Designing a minibinder for a ParB/Sulfiredoxin domain

How does a small protein grip a surface where aromatic rings lie among charged side chains? Covering the rings can be rewarding, but polar groups that lose their water need new partners. This is the problem posed by our target, a ParB/Sulfiredoxin domain-containing protein from Chitinophagaceae.

Target sequence: MLKIISKENLATFIVENEIALIPTHAKLSLPIINRMYRKMSAGIRFPAIKVEGRLICDGHHRYLASLLAKFPLERIPGMITSATSGVQWTSVCFEETDWDTSEEINFLNAQDAEYNNIDIAELAVLLQ

The starting binder has 63 residues and meets the site mainly through its first helix and its C-terminal tail.

Starting sequence: PPLTPEEEELAAEMRRRKAERDVRHRPGGPGEPPKTPEAAAEFERQVREILEQMGDNLANLWW

Backbone model:
Amino acid sequence: MLKIISKENLATFIVENEIALIPTHAKLSLPIINRMYRKMSAGIRFPAIKVEGRLICDGHHRYLASLLAKFPLERIPGMITSATSGVQWTSVCFEETDWDTSEEINFLNAQDAEYNNIDIAELAVLLQ
Amino acid sequence: PPLTPEEEELAAEMRRRKAERDVRHRPGGPGEPPKTPEAAAEFERQVREILEQMGDNLANLWW
């Protein structure tokens, strides 16, 4: 069975690995990372992350999930603003709060299925 | 298949919430609602800037 990624597991992963891209956000949601990790481990593809130089412009959660699942994602150019700046991965706070509501999770499952050219029932089977 | 009007409204709300979190979670960001009129104006400016960059591209719905 797929493991649940704890804050401790993630902190250890960050310390033991040379993570190439630099985050531009100080907080991320652990439930979202776990949900994407499980999906990627089952073979579900996700849209490209957005990158400028080494800075992640968009897609922090799926980037980390992709490293944990060893499921490479495509990258496309992102845009930075005057307020964009990097932080160290070790200073990112991984919140236990799920930022997605149940309605949003259901909507995103449908979008995942569409992006992967499967129907929602097939996605549900893959995630069992 | 095209989104229903209800799904379009949900997607718009998700984009707004994502943009707001992106601003709040920037290094040195407020983390909480702005407390002065000047901070509120800067918060709204940054949120608007992100929303304009997103457009209606569905790929911007994922974290």
């Amino acid at each position: 069975m797929l493991k649940i990624i704890s804050k401790e597991n993630l902190a250890t992963f960050i310390v033991e690995n040379e993570i190439a891209l630099i985050p531009t956000h100080a907080k991320l949601s652990l439930p979202i990372i776990n949900r994407m990790y499980r999906k990627m481990s089952a073979g579900i593809r996700f849209p490209a992350i957005k990158v400028e130089g080494r800075l992640i412009c968009d897609g922090h959660h799926r980037y980390l999930a992709s490293l944990l699942a060893k499921f490479p994602l495509e990258r496309i150019p992102g845009m930075i603003t005057s307020a964009t700046s990097g932080v160290q991965w070790t200073s990112v706070c991984f919140e236990e709060t799920d930022w997605d509501t149940s309605e949003e999770i259901n909507f995103l499952n449908a979008q995942d299925a569409e992006y992967n050219n499967i129907d929602i029932a097939e996605l549900a089977v893959l995630l069992q | 298949p095209p989104l229903t009007p209800e799904e379009e409204e949900l997607a718009a709300e998700m984009r707004r919430r994502k943009a707001e979190r992106d601003v709040r979670h920037r290094p040195g960001g407020p983390g909480e609602p702005p407390k002065t009129p000047e901070a509120a104006a800067e918060f709204e400016r940054q949120v608007r800037e992100i929303l304009e960059q997103m457009g209606d591209n569905l790929a911007n719905l994922w974290w």

Every structure and every change in binding here comes from computation, not measurement. Each mutant is made from the parent sequence, meaning the best design so far, and compared with it. Substitutions always refer to the binder.

Does L10I/K18L/D22Q/L58M leave binding increased, decreased or unchanged?

Prediction: Greatly decreased. No reliable bound arrangement emerges. In the parent's first helix, L10 rests against target E103 and F107, K18 forms a salt bridge with target D58, and D22 meets target H25; loop residue L58 only grazes target Q111. Leucine cannot keep the salt bridge, but any of the four substitutions may contribute.

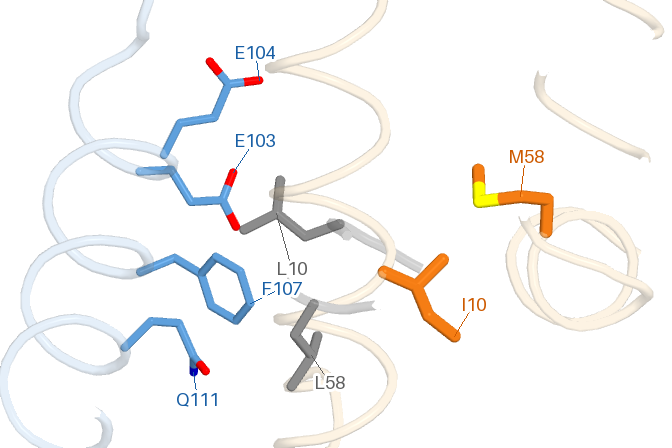
L10I and L58M overlaid on the parent pose near target E103, F107 and Q111, with old side chains gray, new ones orange and target residues blue. Each close-up shows one of several predicted models, with close polar atoms joined by dashes; some don't hold up in repeat predictions, and the text doesn't count them.

Does R26D/P27M/Q53F/L61A make this binder stickier?

Prediction: No, far less sticky. The mutant cannot be placed with confidence. The parent's loop uses R26 to hydrogen-bond with target T81 and P27 to touch target T24 and V87, while binder Q53 and L61 meet target M79 and F107, respectively. Reversing a charge, removing a rigid proline and shrinking a hydrophobic contact could each be costly.

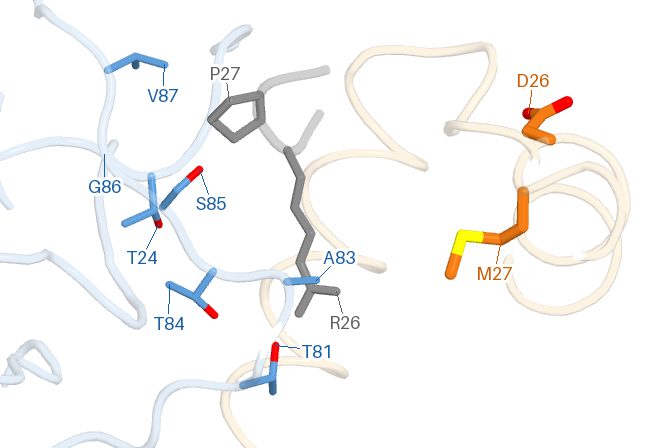
R26D and P27M overlaid on the parent pose near target T24, T81 and V87.

What is the binding outcome of K18L/L58Y?

Prediction: A large reduction. The model finds no convincing complex. Binder K18 again loses the charge that pairs with target D58, suggesting that this bridge matters, although the bulkier tyrosine at loop position 58 could also interfere.

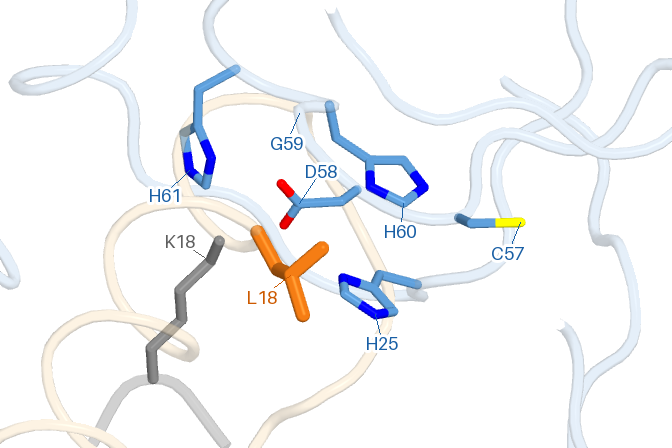
K18L overlaid on the parent pose near target H25, D58 and H60.

Is R17Y/E49N favourable or unfavourable for binding?

Prediction: Neither; it looks neutral. Binder R17 bonds to the backbone of target W99 and pairs with target E104. In a different pose, tyrosine hydrogen-bonds to target D100 and lies against E104, F107 and L108, perhaps compensating. In the second helix, E49N gives up contact with target T81. The parent sequence stays.

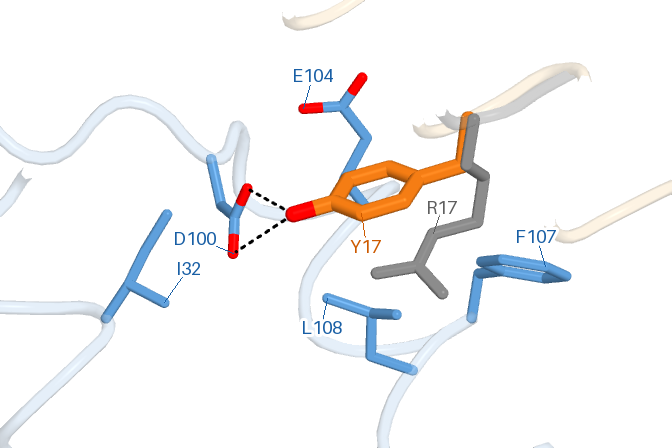
R17Y near target D100, E104 and F107, with the old binder overlaid on the new pose.

Is the binder worse than the parent sequence after L3A/M14E?

Prediction: Yes, it binds far worse. No dependable pose remains. Binder L3 and M14 both cover target F107, and M14 also reaches target E104 and L108. Alanine offers less cover, while glutamate would bring a negative charge to a greasy patch beside another acid, a plausible mismatch.

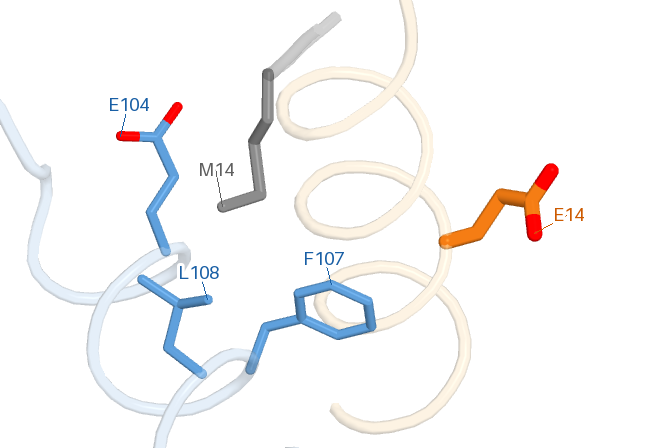
M14E overlaid on the parent pose near target E104, F107 and L108.

A quick question: does K18E/R26P make the binder bind better?

Prediction: No, it binds much worse. Its placement becomes uncertain. Glutamate at binder position 18 would face target D58 with a like charge, and proline cannot reproduce the arginine's hydrogen bond to target T81. Either could account for the loss.

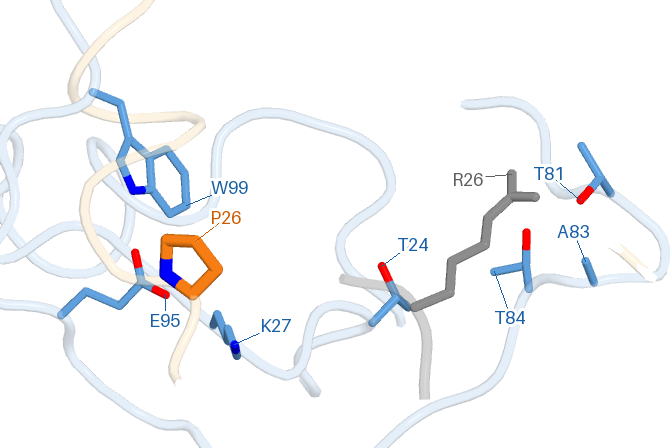
R26P overlaid on the parent pose near target T81 and A83.

How would you classify binding after P1Q/D22I/H25Y/W63K: increased, decreased or unchanged?

Prediction: Sharply decreased. With no trustworthy pose, we have only the parent to consult. Binder P1 touches target E114, binder D22 and H25 meet the target's own H25, and binder W63 nestles against target I32, H61 and W99. Lysine may suit that last environment poorly, but it is not tested alone.

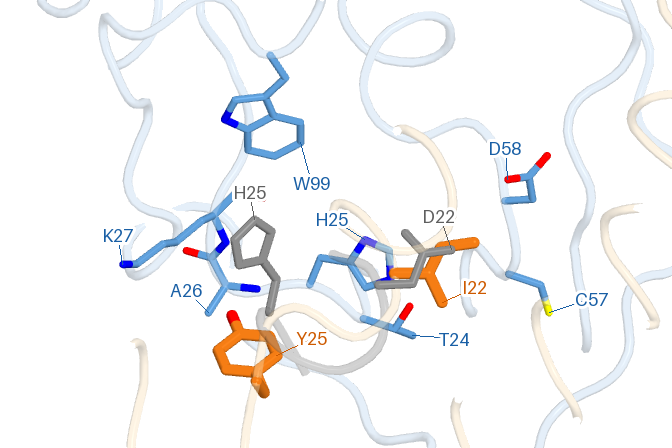
H25Y and D22I overlaid on the parent pose near target H25, K27 and W99.

Does P1Q/P5K/H25Y/W63S make the binder stickier?

Prediction: Yes, stickier. Binder Q1 gains a backbone hydrogen bond to target E114, K5 makes no lasting contact, and Y25 keeps the backbone pairing with target A26. Binder S63 gives up much of the tryptophan's packing but forms backbone bonds with target R62. Since the previous mutant shares P1Q/H25Y, the difference lies among positions 5, 22 and 63. This mutant becomes the parent sequence.

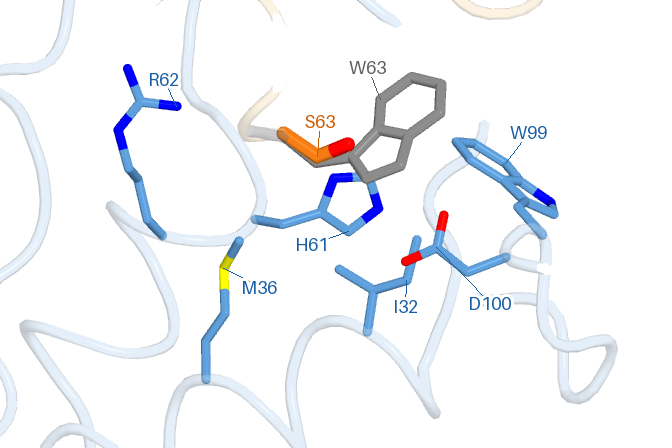
W63S beside target I32, H61, R62 and W99.

What happens to binding with D22L/W62F?

Prediction: A large reduction. The complex is no longer well defined. Binder W62 sits against target F46, P47, R62 and Q111 and hydrogen-bonds to target D112. Phenylalanine is smaller and lacks the indole NH, which may matter here; D22L also removes a side chain that hydrogen-bonds to target H25.

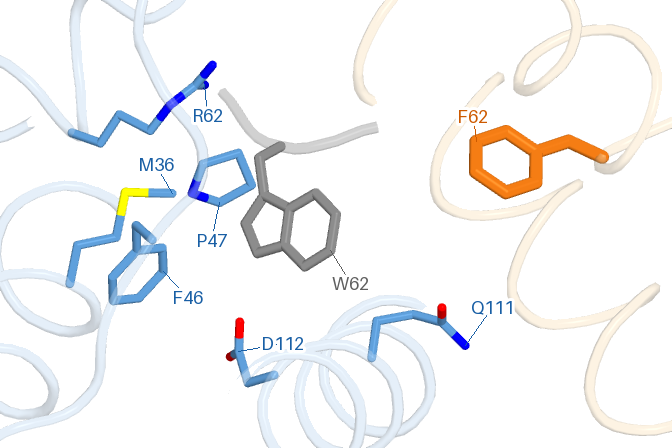
W62F overlaid on the parent pose near target F46, P47 and D112.

Would you call E13R/D22I favourable or unfavourable?

Prediction: Favourable. Binder position 13, previously without a steady partner, now forms a salt bridge from the first helix to target E103. Binder I22 loses the hydrogen bond to target H25, but binder Y25 now touches that histidine and R21 bonds to the backbone of target W99. The new charge pair is an attractive explanation, though not isolated. Both substitutions enter the parent sequence.

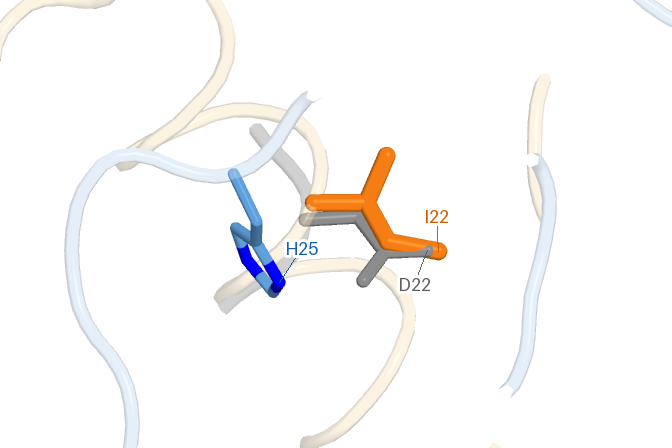
D22I beside target H25.

Does Q1Y/M14I give a worse binder than the parent sequence?

Prediction: Yes, it binds worse. Binder Y1 keeps the backbone bond to target E114, and I14 touches target E104, F107 and L108 just as methionine does. The contacts do not explain the decline.

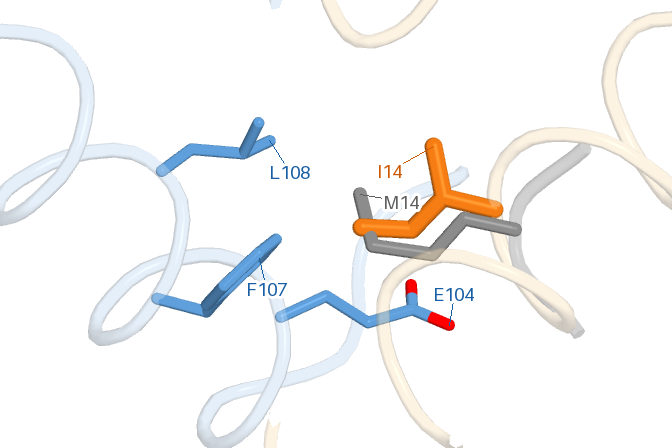
M14I beside target E104, F107 and L108.

Briefly, does Q1N/L3I/N60Q/W62Y improve binding?

Prediction: No, binding stays about the same. Binder Y62 retains packing with target F46 and P47 and hydrogen bonding to D112, suggesting that a ring with a donor suits this spot. Binder Q60 still bonds to target K50, and N1 adds a bond to target E114. However, binder I3 leaves target F107 and the bridge to target E103 disappears. The parent sequence stays.

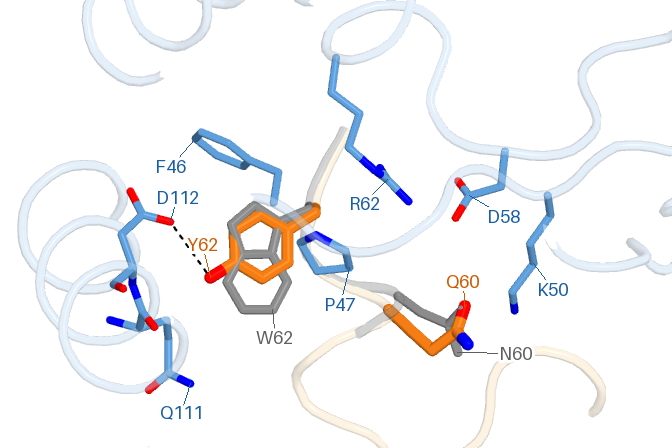
W62Y and N60Q beside target F46, P47, K50 and D112.

Is binding increased, decreased or unchanged by A11V/Y25F?

Prediction: Essentially unchanged. Binder V11 still meets target F107, and F25 keeps its backbone bond to target A26 and its packing with K27 and W99. A few contacts lapse, but the tyrosine hydroxyl appears dispensable. Neither substitution is carried forward.

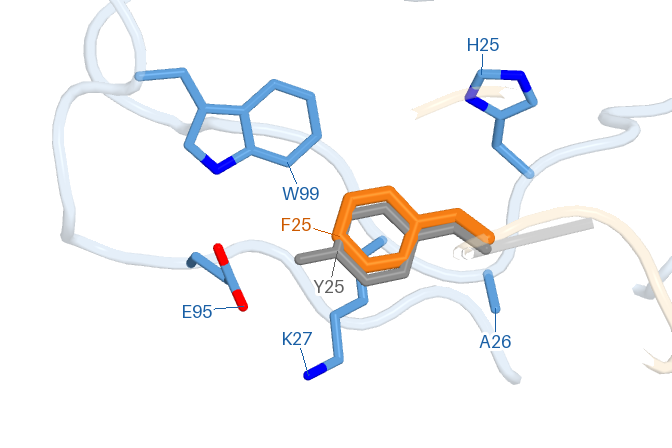
Y25F beside target A26, K27 and W99.

Is the binder stickier with E7D/R13Y/R21L/N60D?

Prediction: No, much less sticky. The pose shifts. Binder D7 still touches target F107, but replacing the arginines removes the bridge to target E103 and the bond to the backbone of target W99. Binder D60 trades a hydrogen bond with target K50 for a place near the negative target D58. Together these changes probably spoil the charge match.

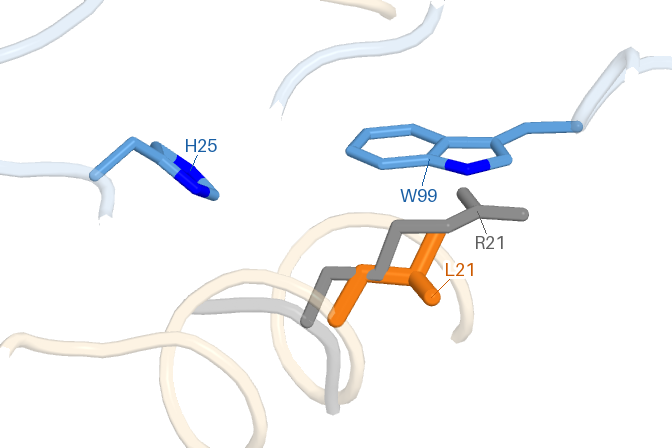
R21L beside target H25 and W99.

What is the binding outcome of L3K/L10F/A11R/K18Q?

Prediction: A reduction. Binder K3 and R11 both pair with target E114, and F10 keeps contact with target F107. Yet binder Q18 loses target D58, R13 loses target E103, and E7 ends up near the like charge of target E114. New salt bridges apparently need not repay the loss of old ones.

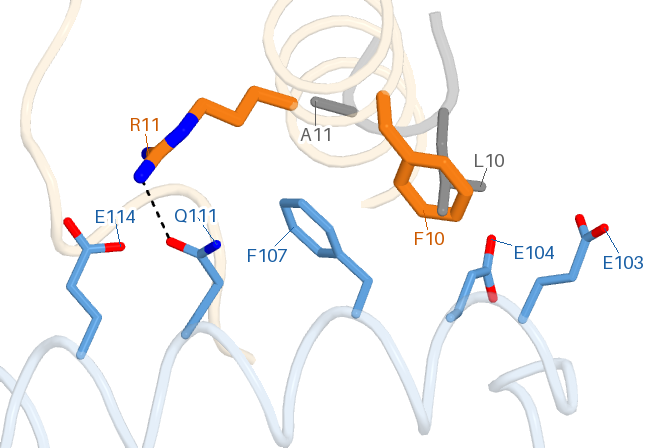
L10F and A11R beside target E103, F107, Q111 and E114.

Is L10W/R21F favourable or unfavourable?

Prediction: Strongly unfavourable. Binder F21 touches target W99 but cannot make the arginine's hydrogen bond. Binder W10 reaches target F107, yet the pose shifts and binder L3, E7 and A11 all leave that ring. The larger side chain may displace its neighbours, though the lost bond could matter too.

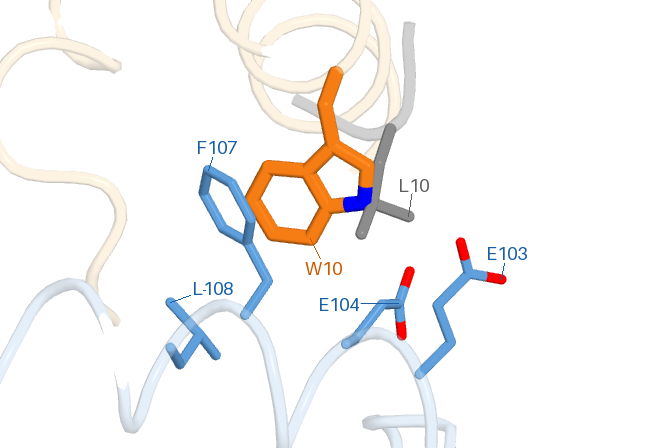
L10W beside target E103, E104 and F107.

Is this a worse binder after Y25H/L61F?

Prediction: Yes, it binds worse. Binder H25 keeps the backbone bond to target A26 but loses the tyrosine's contact with target H25. In the tail, F61 extends its packing from target F107 to L108 and Q111. Broader contact does not ensure a gain, and the cause remains unclear.

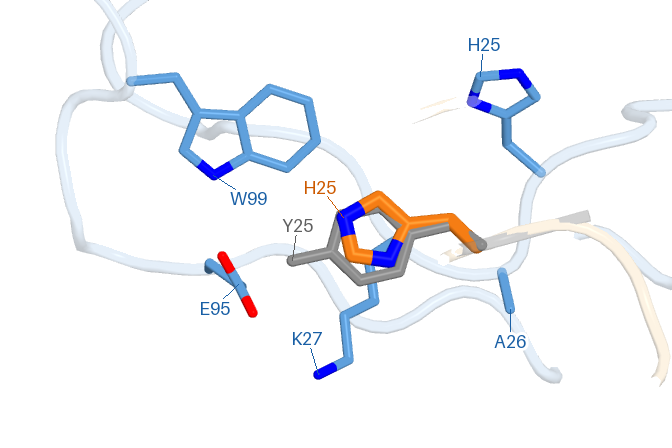
Y25H beside target H25, A26, K27 and W99.

A quick one: does Q1E/K18P/R21H/I22S make it bind better?

Prediction: No, it binds far worse. No credible pose is found. Proline removes the bridge to target D58 and probably disturbs the first helix, while histidine may fall short of the target W99 backbone. The parent's Q1 bonds to target E114 through backbone and its I22 only brushes target H25, making those less obvious suspects.

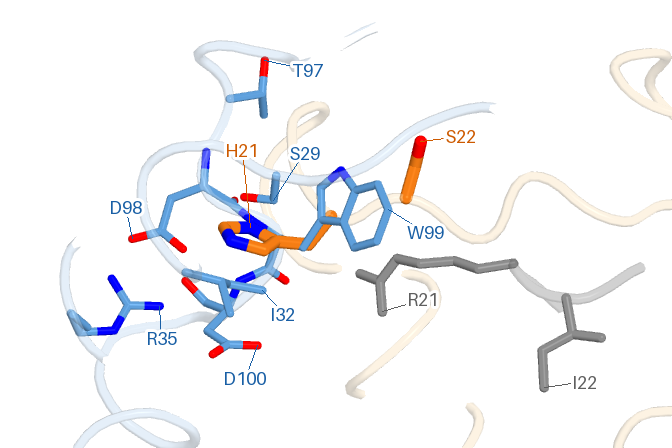
R21H and I22S overlaid on the parent pose near target D98, W99 and D100.

Does E7L/W62M leave binding increased, decreased or unchanged?

Prediction: Decreased. Binder L7 maintains contact with target F107. Binder M62 keeps target P47 and the backbone bond to target R62, but loses target F46, Q111 and the hydrogen bond to D112. This fits a preference for a ring with a donor, although E7L may contribute.

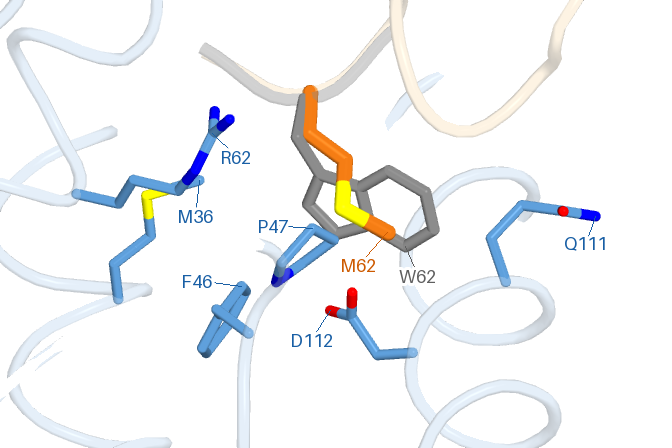
W62M beside target F46, P47, Q111 and D112.

The best design overall is the parent sequence established by E13R/D22I. It carries P1Q/P5K/E13R/D22I/H25Y/W63S relative to the start, has a confidently modelled interface, and is predicted to bind far better than the starting binder.

Final sequence: QPLTKEEEELAARMRRRKAERIVRYRPGGPGEPPKTPEAAAEFERQVREILEQMGDNLANLWS

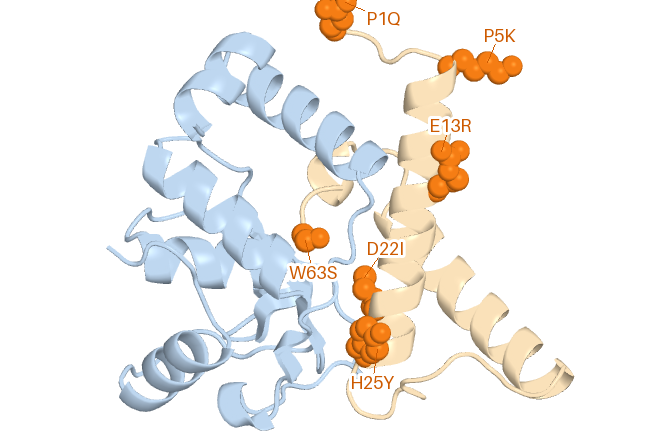
The final complex, with the target pale blue, the binder pale orange and side chains that differ from the start as orange spheres.

So what does this target want? Because substitutions come in groups, the preferences are inferences. The predictions favour a first helix that offers positive side chains to the target's acids: binder R13 to E103, R17 to E104 and especially K18 to D58, with binder R21 reaching the target W99 backbone. Position 17 can also accept tyrosine, in a different pose. Around target F107 they favour moderately sized hydrophobic groups, notably binder L10, M14 and L61.

They also favour tyrosine or phenylalanine at binder position 25, against target K27 and W99, and tryptophan or tyrosine at 62, where a ring can meet target F46 and P47 while donating a hydrogen bond to D112. At binder position 63, a small serine bonding through its backbone suffices. The predictions argue against replacing binder K18 or R21, placing acids beside target D58 or E104, crowding target F107 with larger rings at positions 10 or 61, and stripping the donor from position 62.